The target is a SAM domain-containing protein from Pleocyemata, possibly a single domain of it: MWQTAPVVDWTKEQVSQWLVVQGLEGCVAKFQDMAITGPRLLNLDARDLKNLGLPTDDKNKIKRKVKELRLAVEKERKQIEKEKKGREKLQKKAEKLAEKAERKKK

The starting design is a 75-residue minibinder: SREEIKRRGRRLAEEVLRELERDGEKIRRLAEELQRLLKGVGEEADNAVRAILRSKSKNTKLIAIRVLINVIDNN

Folding the sequences together gives this model.
């Protein structure tokens, strides 16, 4: 990944970098003029899109890319939760084995 | 080797950055060399190099160079 920071922490500069990565570098000036950060990008609405004043094709591509971005954020959240539950299960199993070993010594 | 590609790619990207301050014709040649060197690295690198080559804005070229360095450093 070109960027390791969570999307919710992106500055307007990191949003500009994302636009370049998506092949939307022509939109950089408009997004910077509106100071669009990661949180606003994730919640981009029809008013924002109107105020950006983009050609229809660019506007449609942005809608699609933002939807993809929202899905990626949610997928990562679910993966982190799954990994957390897995580690908790393994730790609980290790604790039970340690308890069993200690009782046998006595 | 992957490490050799990364070293050469970073060096060339930094050279493009220096040439942007000078506004020279060398930027086009260096960006084309980056395009050939980074072929197959990924769509993100391809888009960043294209932004360097095609953008009329110095600010957008600078952003694209920073993207390219990040892609190289994180791959």
């Amino acid at each position: 990944m070109w960027q390791t920071a969570p999307v919710v922490d992106w500055t307007k500069e990191q949003v500009s970098q994302w636009l370049v990565v998506q092949g939307l570098e022509g939109c950089v000036a408009k997004f910077q003029d509106m100071a669009i950060t990661g949180p606003r990008l994730l919640n981009l609405d029809a008013r924002d899109l109107k105020n950006l004043g983009l050609p229809t094709d660019d506007k449609n591509k942005i809608k699609r890319k933002v939807k993809e971005l929202r899905l990626a954020v949610e997928k990562e959240r679910k993966q982190i939760e799954k990994e957390k539950k897995g580690r908790e299960k393994l730790q609980k199993k290790a604790e039970k084995l340690a308890e069993k070993a200690e009782r046998k010594k006595k | 080797s992957r490490e050799e590609i990364k070293r050469r790619g970073r060096r060339l990207a930094e050279e493009v950055l220096r040439e942007l301050e000078r506004d020279g014709e060398k930027i086009r040649r260096l960006a084309e060399e980056l395009q050939r060197l980074l072929k197959g690295v990924g769509e993100e690198a391809d888009n960043a190099v294209r932004a360097i080559l095609r953008s009329k804005s110095k600010n957008t070229k600078l952003i694209a160079i920073r993207v390219l360095i990040n892609v190289i450093d994180n791959n």

The site comprises a largely helical stretch of the target, from Glu13 to Gln32, and its N-terminal loop. From binder helix 3, Glu44, Asn47 and Ala51 cover target Trp2, Val21 and Glu25. Binder helix 4 runs across the site, with Asn59 at target Gln32, Ile63 and Val67 over target Ser16, Gln17 and Val20, and Asn70, Val71 and Asn74 at the loop. All structures are computed, and whether a replacement helps, harms or leaves binding unchanged is likewise calculated, not measured. Each variant is made from and compared with the reference, the best design up to that point.

Asn47→Phe, in binder helix 3, comes out behind in the prediction. The asparagine rests against target Val21 and hydrogen-bonds to its backbone. A phenyl ring cannot make that bond and needs more room, either of which may explain why the variant has no reliable placement on the target.

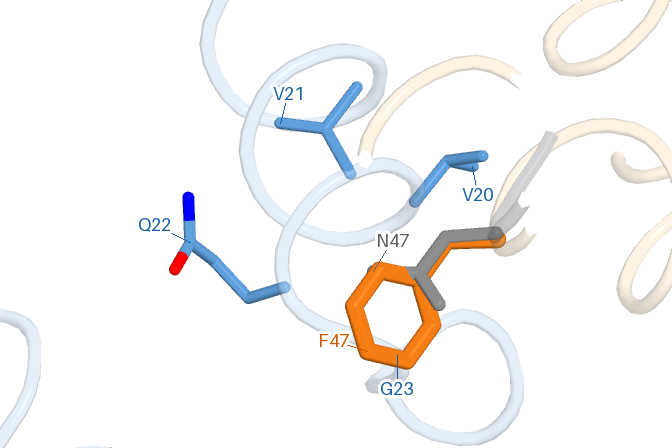
Asn47→Phe, with the old side chain in gray, the new one in orange, and target Val20, Val21, Gln22 and Gly23 in blue. The close-ups each come from a single predicted structure, whose polar contacts are dashed; the discussion ignores those that don't recur across predictions.

Arg66→Lys, in helix 4, is about as likely to bind as the reference, by the model, and is not kept. Lysine preserves the positive charge and the salt bridge to target Glu13, although binder Glu44 loses contact with target Trp2.

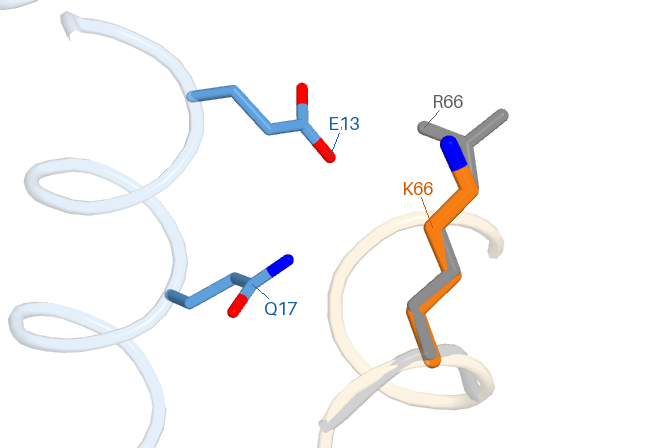
Arg66→Lys beside target Glu13 and Gln17.

Ile63→Leu makes the design less likely to bind, by the model. Isoleucine in helix 4 lies against target Ser16 and Gln17, whereas with leucine the binder's position is uncertain. The two side chains are equal in size and similarly hydrophobic, which suggests that shape matters here.

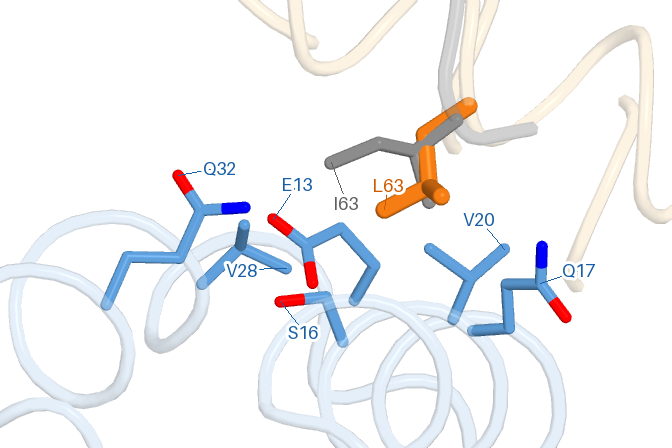
Ile63→Leu among target residues including Ser16, Gln17 and Val20.

Val67→Ala comes out ahead in the prediction and becomes the reference. Valine contacts target Gln17 and Val20; alanine keeps only Gln17. Along the same helix, binder Ala64 now meets target Val20, Asn70 hydrogen-bonds to target Gln17, and Asn74 trades a bond to the backbone of target Met1 for contact with Trp2. The smaller side chain probably lets helix 4 settle closer.

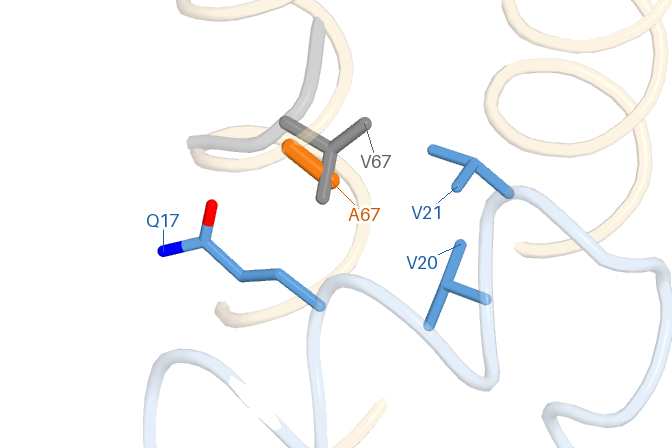
Val67→Ala facing target Gln17, Val20 and Val21.

Ala48→Trp with Ala67→Tyr falls far behind in the prediction. In the reference, Ala48 in helix 3 grazes target Val20 and Ala67 sits against target Gln17. With both aromatic rings present, no dependable complex emerges. Crowding is a plausible cause, though the two effects cannot be separated.

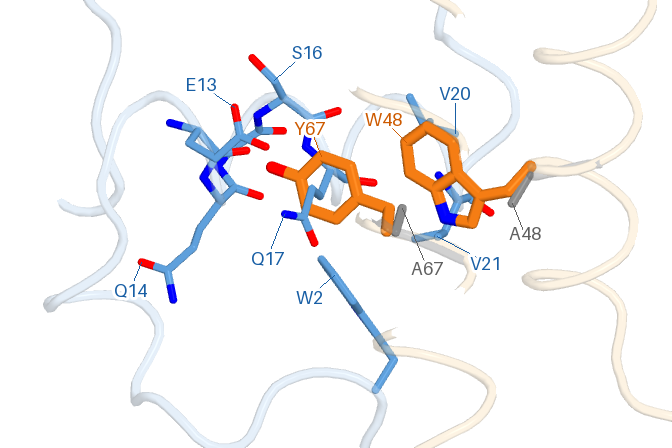
Ala48→Trp and Ala67→Tyr laid onto the earlier design's pose, with target residues including Trp2, Gln17, Val20 and Val21.

By the model, Ala48→Ser is less likely to bind. Serine only brushes target Val20 and Val21, and while binder Ala67 gains contact with Val20, Asn70 loses its hydrogen bond to target Gln17. A hydroxyl may be poorly accommodated beside two nonpolar valines.

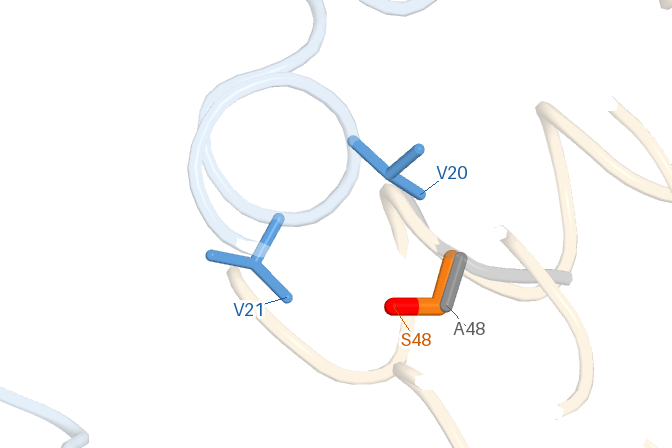
Ala48→Ser next to target Val20 and Val21.

Ala64→Arg leaves the design much less likely to bind, by the model. The alanine in helix 4 sits directly on target Val20, and the arginine variant cannot be placed with confidence. A long, charged side chain presumably does not fit this close hydrophobic contact.

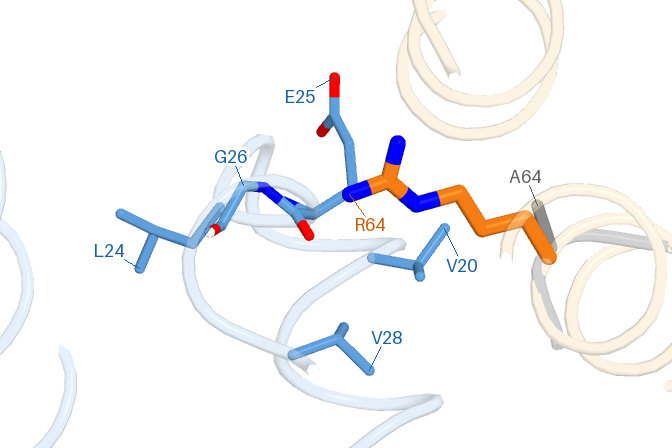
Ala64→Arg laid onto the earlier design's pose, near target Val20, Leu24, Glu25 and Val28.

Asn59→Glu comes out about level in the prediction, so the reference stands. The hydrogen bond to target Gln32 dwindles to a marginal contact, and binder Thr60 leaves target Glu25. These interactions at the start of helix 4 appear to contribute little.

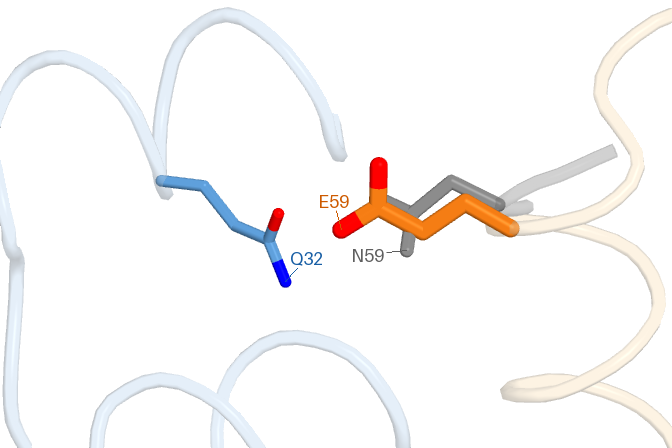
Asn59→Glu beside target Gln32.

The prediction puts Ala48→Leu far behind. Alanine makes only light contact with target Val20, yet leucine leaves the binder without a well-defined pose. The likely reading is that helix 3 passes too close to the target here to admit a larger side chain, even a hydrophobic one.

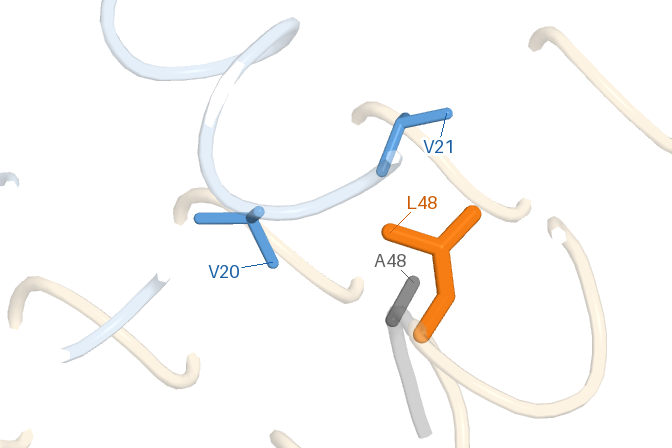
Ala48→Leu next to target Val20 and Val21.

Asn70→Phe combined with Asn74→Trp is less likely to bind, by the model. Binder Phe70 lies against target Trp2, Thr4 and Gln17 but cannot keep the hydrogen bond to Gln17. Asn74 in the reference contacts target Trp2 and bonds to its backbone, whereas Trp74 merely skims target Gln3. The added aromatic surface apparently fails to repay these losses, though neither replacement can be blamed alone.

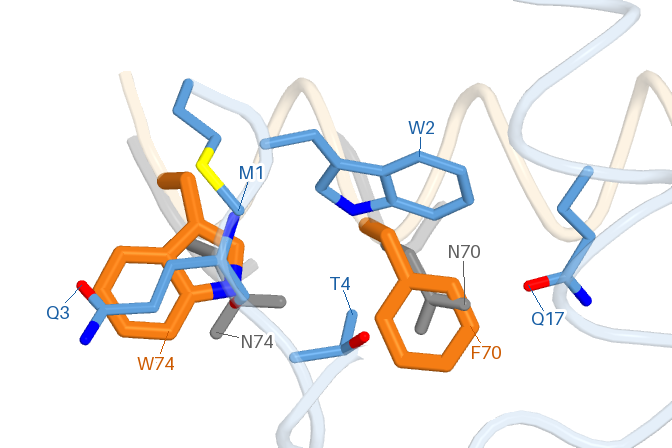
Asn70→Phe and Asn74→Trp with target Met1 to Thr4 and Gln17.

Gln35→Arg with Asn59→Thr leaves the prediction essentially unchanged, and neither is kept. Position 35, in binder helix 2, has no persistent target contact with either side chain. Thr59 gives up the bond to target Gln32, and binder Thr60 again leaves target Glu25, supporting the view that both contacts are dispensable.

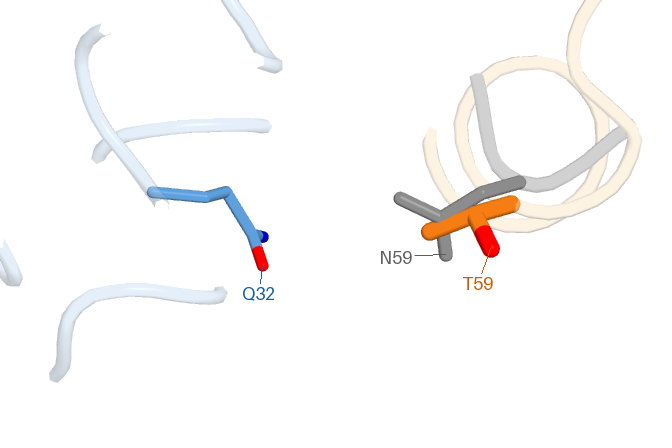
Asn59→Thr beside target Gln32.

With Asn47→Glu, the design comes out behind in the prediction. Glutamate still touches target Val21 but loses the backbone hydrogen bond and the contact with target Gly23. Binder Arg54 gains a salt bridge to target Glu25, while Asn74 disengages from target Trp2. Together with the phenylalanine result, this suggests that the short, neutral amide suits position 47.

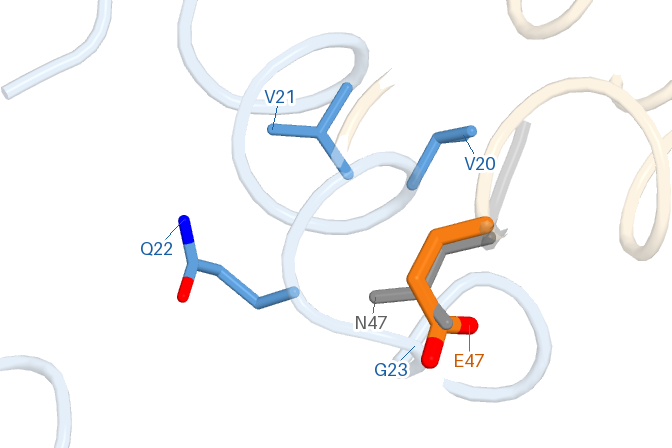
Asn47→Glu against target Val20, Val21, Gln22 and Gly23.

Asn74→Val is about equally likely to bind, by the model, and is not carried forward. Valine stays against target Trp2 without the backbone bond. Binder Asn70 loses its bond to target Gln17, and Ala67 gains contact with target Val20. Neither bond seems essential, so their loss alone probably does not explain the earlier result at positions 70 and 74.

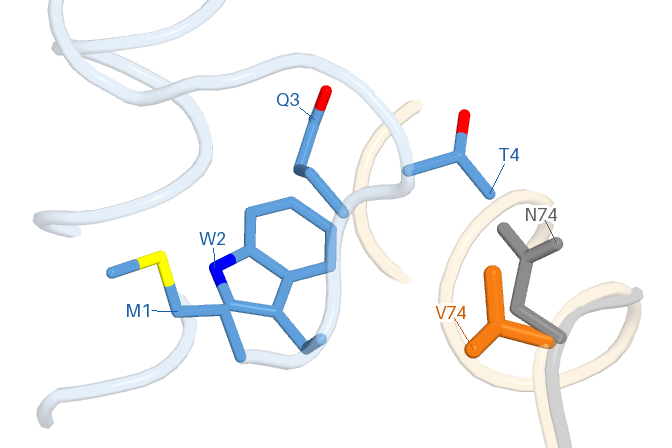
Asn74→Val with target Met1, Trp2, Gln3 and Thr4.

Val41→Phe with Ile63→Val is more likely to bind, by the model, and both replacements enter the reference. Position 41, in a binder loop, makes no lasting target contact before or after. Val63 retains isoleucine's contacts with target Ser16 and Gln17 and adds Val20. That added contact may help, but the gain can be assigned only to the pair.

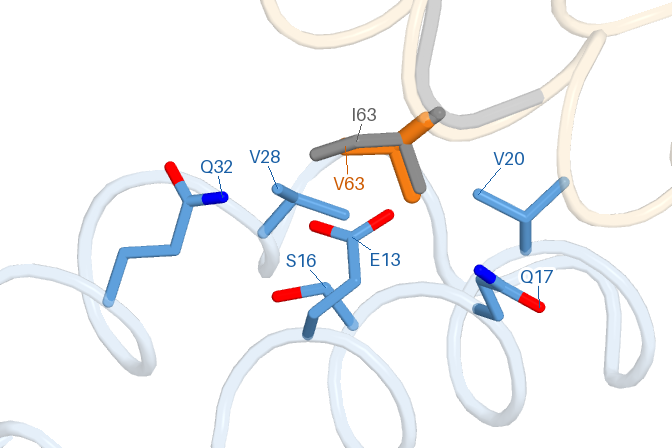
Ile63→Val among target residues including Ser16, Gln17 and Val20.

Ala48→Leu with Asn59→Asp comes out far behind in the prediction. In the reference, Ala48 grazes target Val20 and Asn59 bonds to target Gln32; the variant has no trustworthy bound arrangement. Leucine alone causes a similarly large setback and could account for this one, leaving the effect of aspartate unknown.

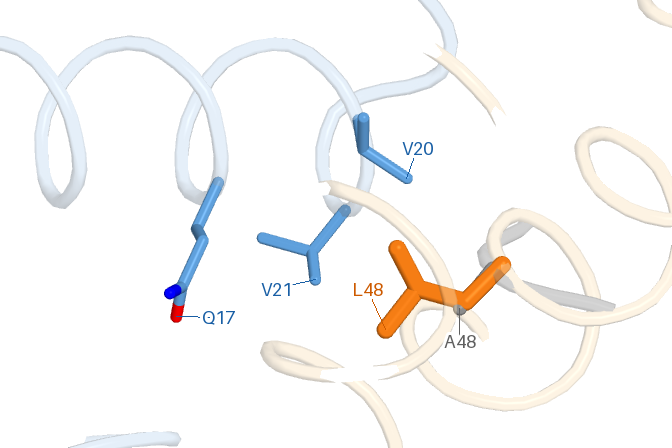
Ala48→Leu laid onto the earlier design's pose, with target Gln17, Val20 and Val21.

Together, Ala64→Gly and Arg66→Glu make the design much less likely to bind, by the model. Glycine keeps only a trace of alanine's contact with target Val20. Arg66 in this reference only brushes target Glu13 and Gln17, and Glu66 settles against Gln17. Lost packing, a more flexible helix or repulsion from Glu13 could each contribute.

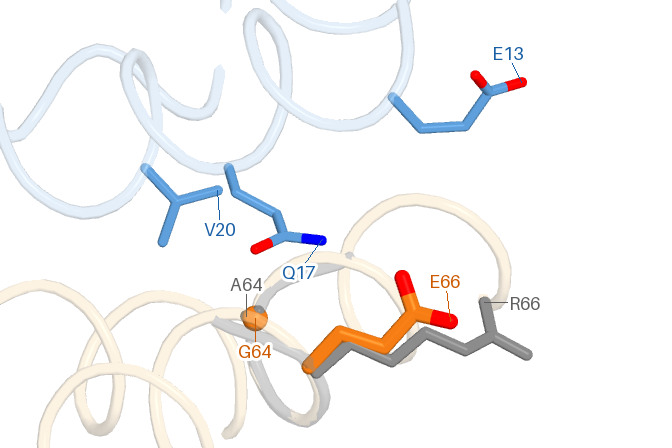
Ala64→Gly and Arg66→Glu with target Glu13, Gln17 and Val20.

Arg66→Gln moves ahead in the prediction and becomes the reference. Glutamine keeps a faint contact with target Gln17 and drops the one with Glu13, so the contacts do not explain the gain. A positive charge appears unnecessary at this position.

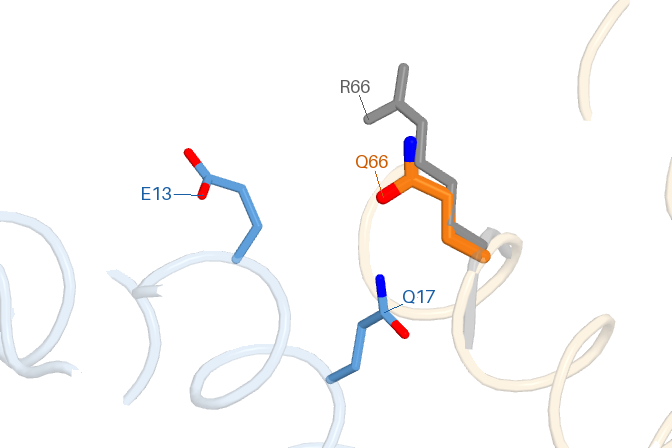
Arg66→Gln beside target Glu13 and Gln17.

Val63→Ile finishes about even in the prediction, and valine stays. Isoleucine contacts target Ser16 and Gln17, but both it and binder Ala67 lack the reference's contact with target Val20. Either β-branched residue seems to serve, which hints that Phe41 contributes to the earlier paired gain, although it is never tested alone.

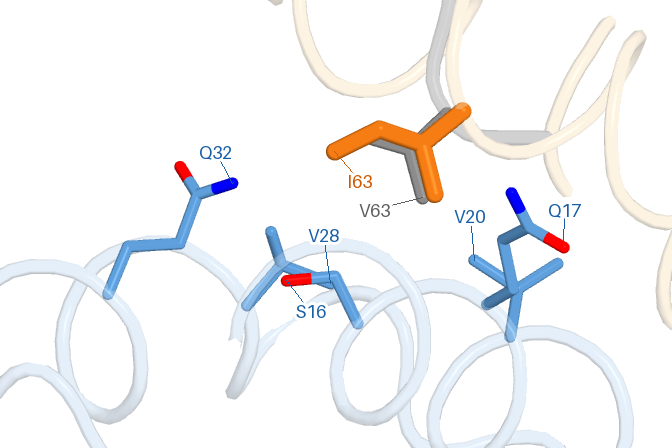
Val63→Ile among target residues including Ser16, Gln17 and Val20.

Val63→Asn is far less likely to bind, by the model. Asparagine stays against target Ser16 and Gln17 and adds a hydrogen bond to Gln17, but loses Val20. Binder Thr60 and Gln66 also gain packing against target Val28 and Gln17, respectively. The cost of burying a polar amide, or asparagine's weak preference for helices, may outweigh these additions.

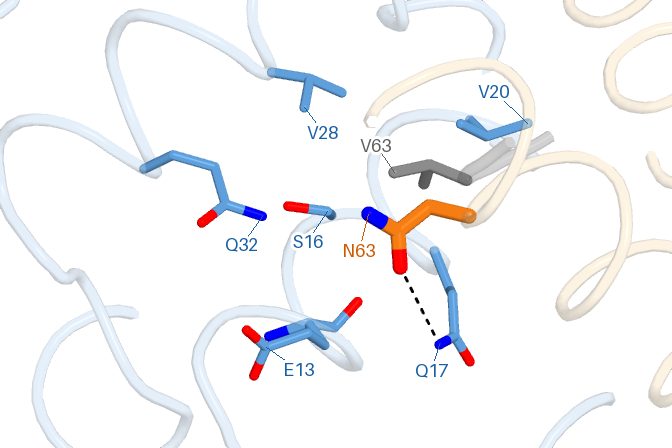
Val63→Asn among target residues including Ser16, Gln17, Val20 and Val28.

The best design of the series carries Val41→Phe, Ile63→Val, Arg66→Gln and Val67→Ala. It comes out far ahead of the starting design in the prediction, and its interface is modelled with confidence.

Its sequence is: SREEIKRRGRRLAEEVLRELERDGEKIRRLAEELQRLLKGFGEEADNAVRAILRSKSKNTKLVAIQALINVIDNN

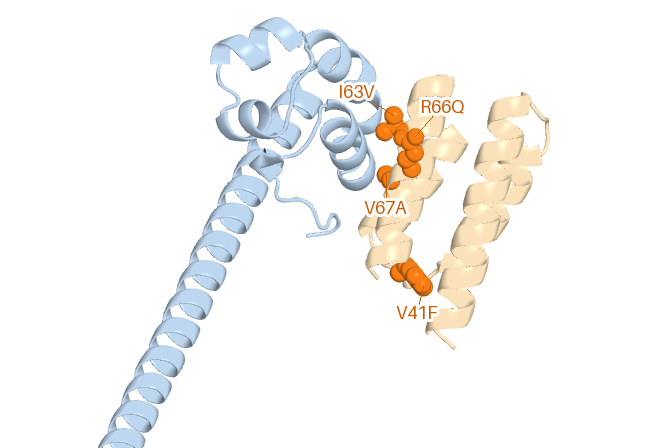
The final complex, with the target in pale blue, the binder in pale orange, and side chains that differ from the start as orange spheres.

The predictions favor a binder that brings two helices close to target Gln17, Val20 and Val21 using compact side chains. Alanine is preferred at binder positions 48, 64 and 67, and a β-branched hydrophobic residue, valine or isoleucine, at 63. Asparagine is favored at 47, where it bonds to the backbone of target Val21. Binder Glu44, Asn70 and Asn74 flank this core at target Trp2. The edges are more forgiving, with glutamate or threonine tolerated at 59 and valine at 74. Neutral glutamine is favored at 66, and phenylalanine at 41 may help without a steady target contact.

The predictions disfavor leucine or serine at 48, arginine at 64, leucine or asparagine at 63, and phenylalanine or glutamate at 47. Tested only as pairs, aromatic residues at 48 and 67 or at 70 and 74 are also disfavored, as is Gly64 with Glu66. At this site, a close fit appears to matter more to predicted binding than larger side chains or extra polar contacts.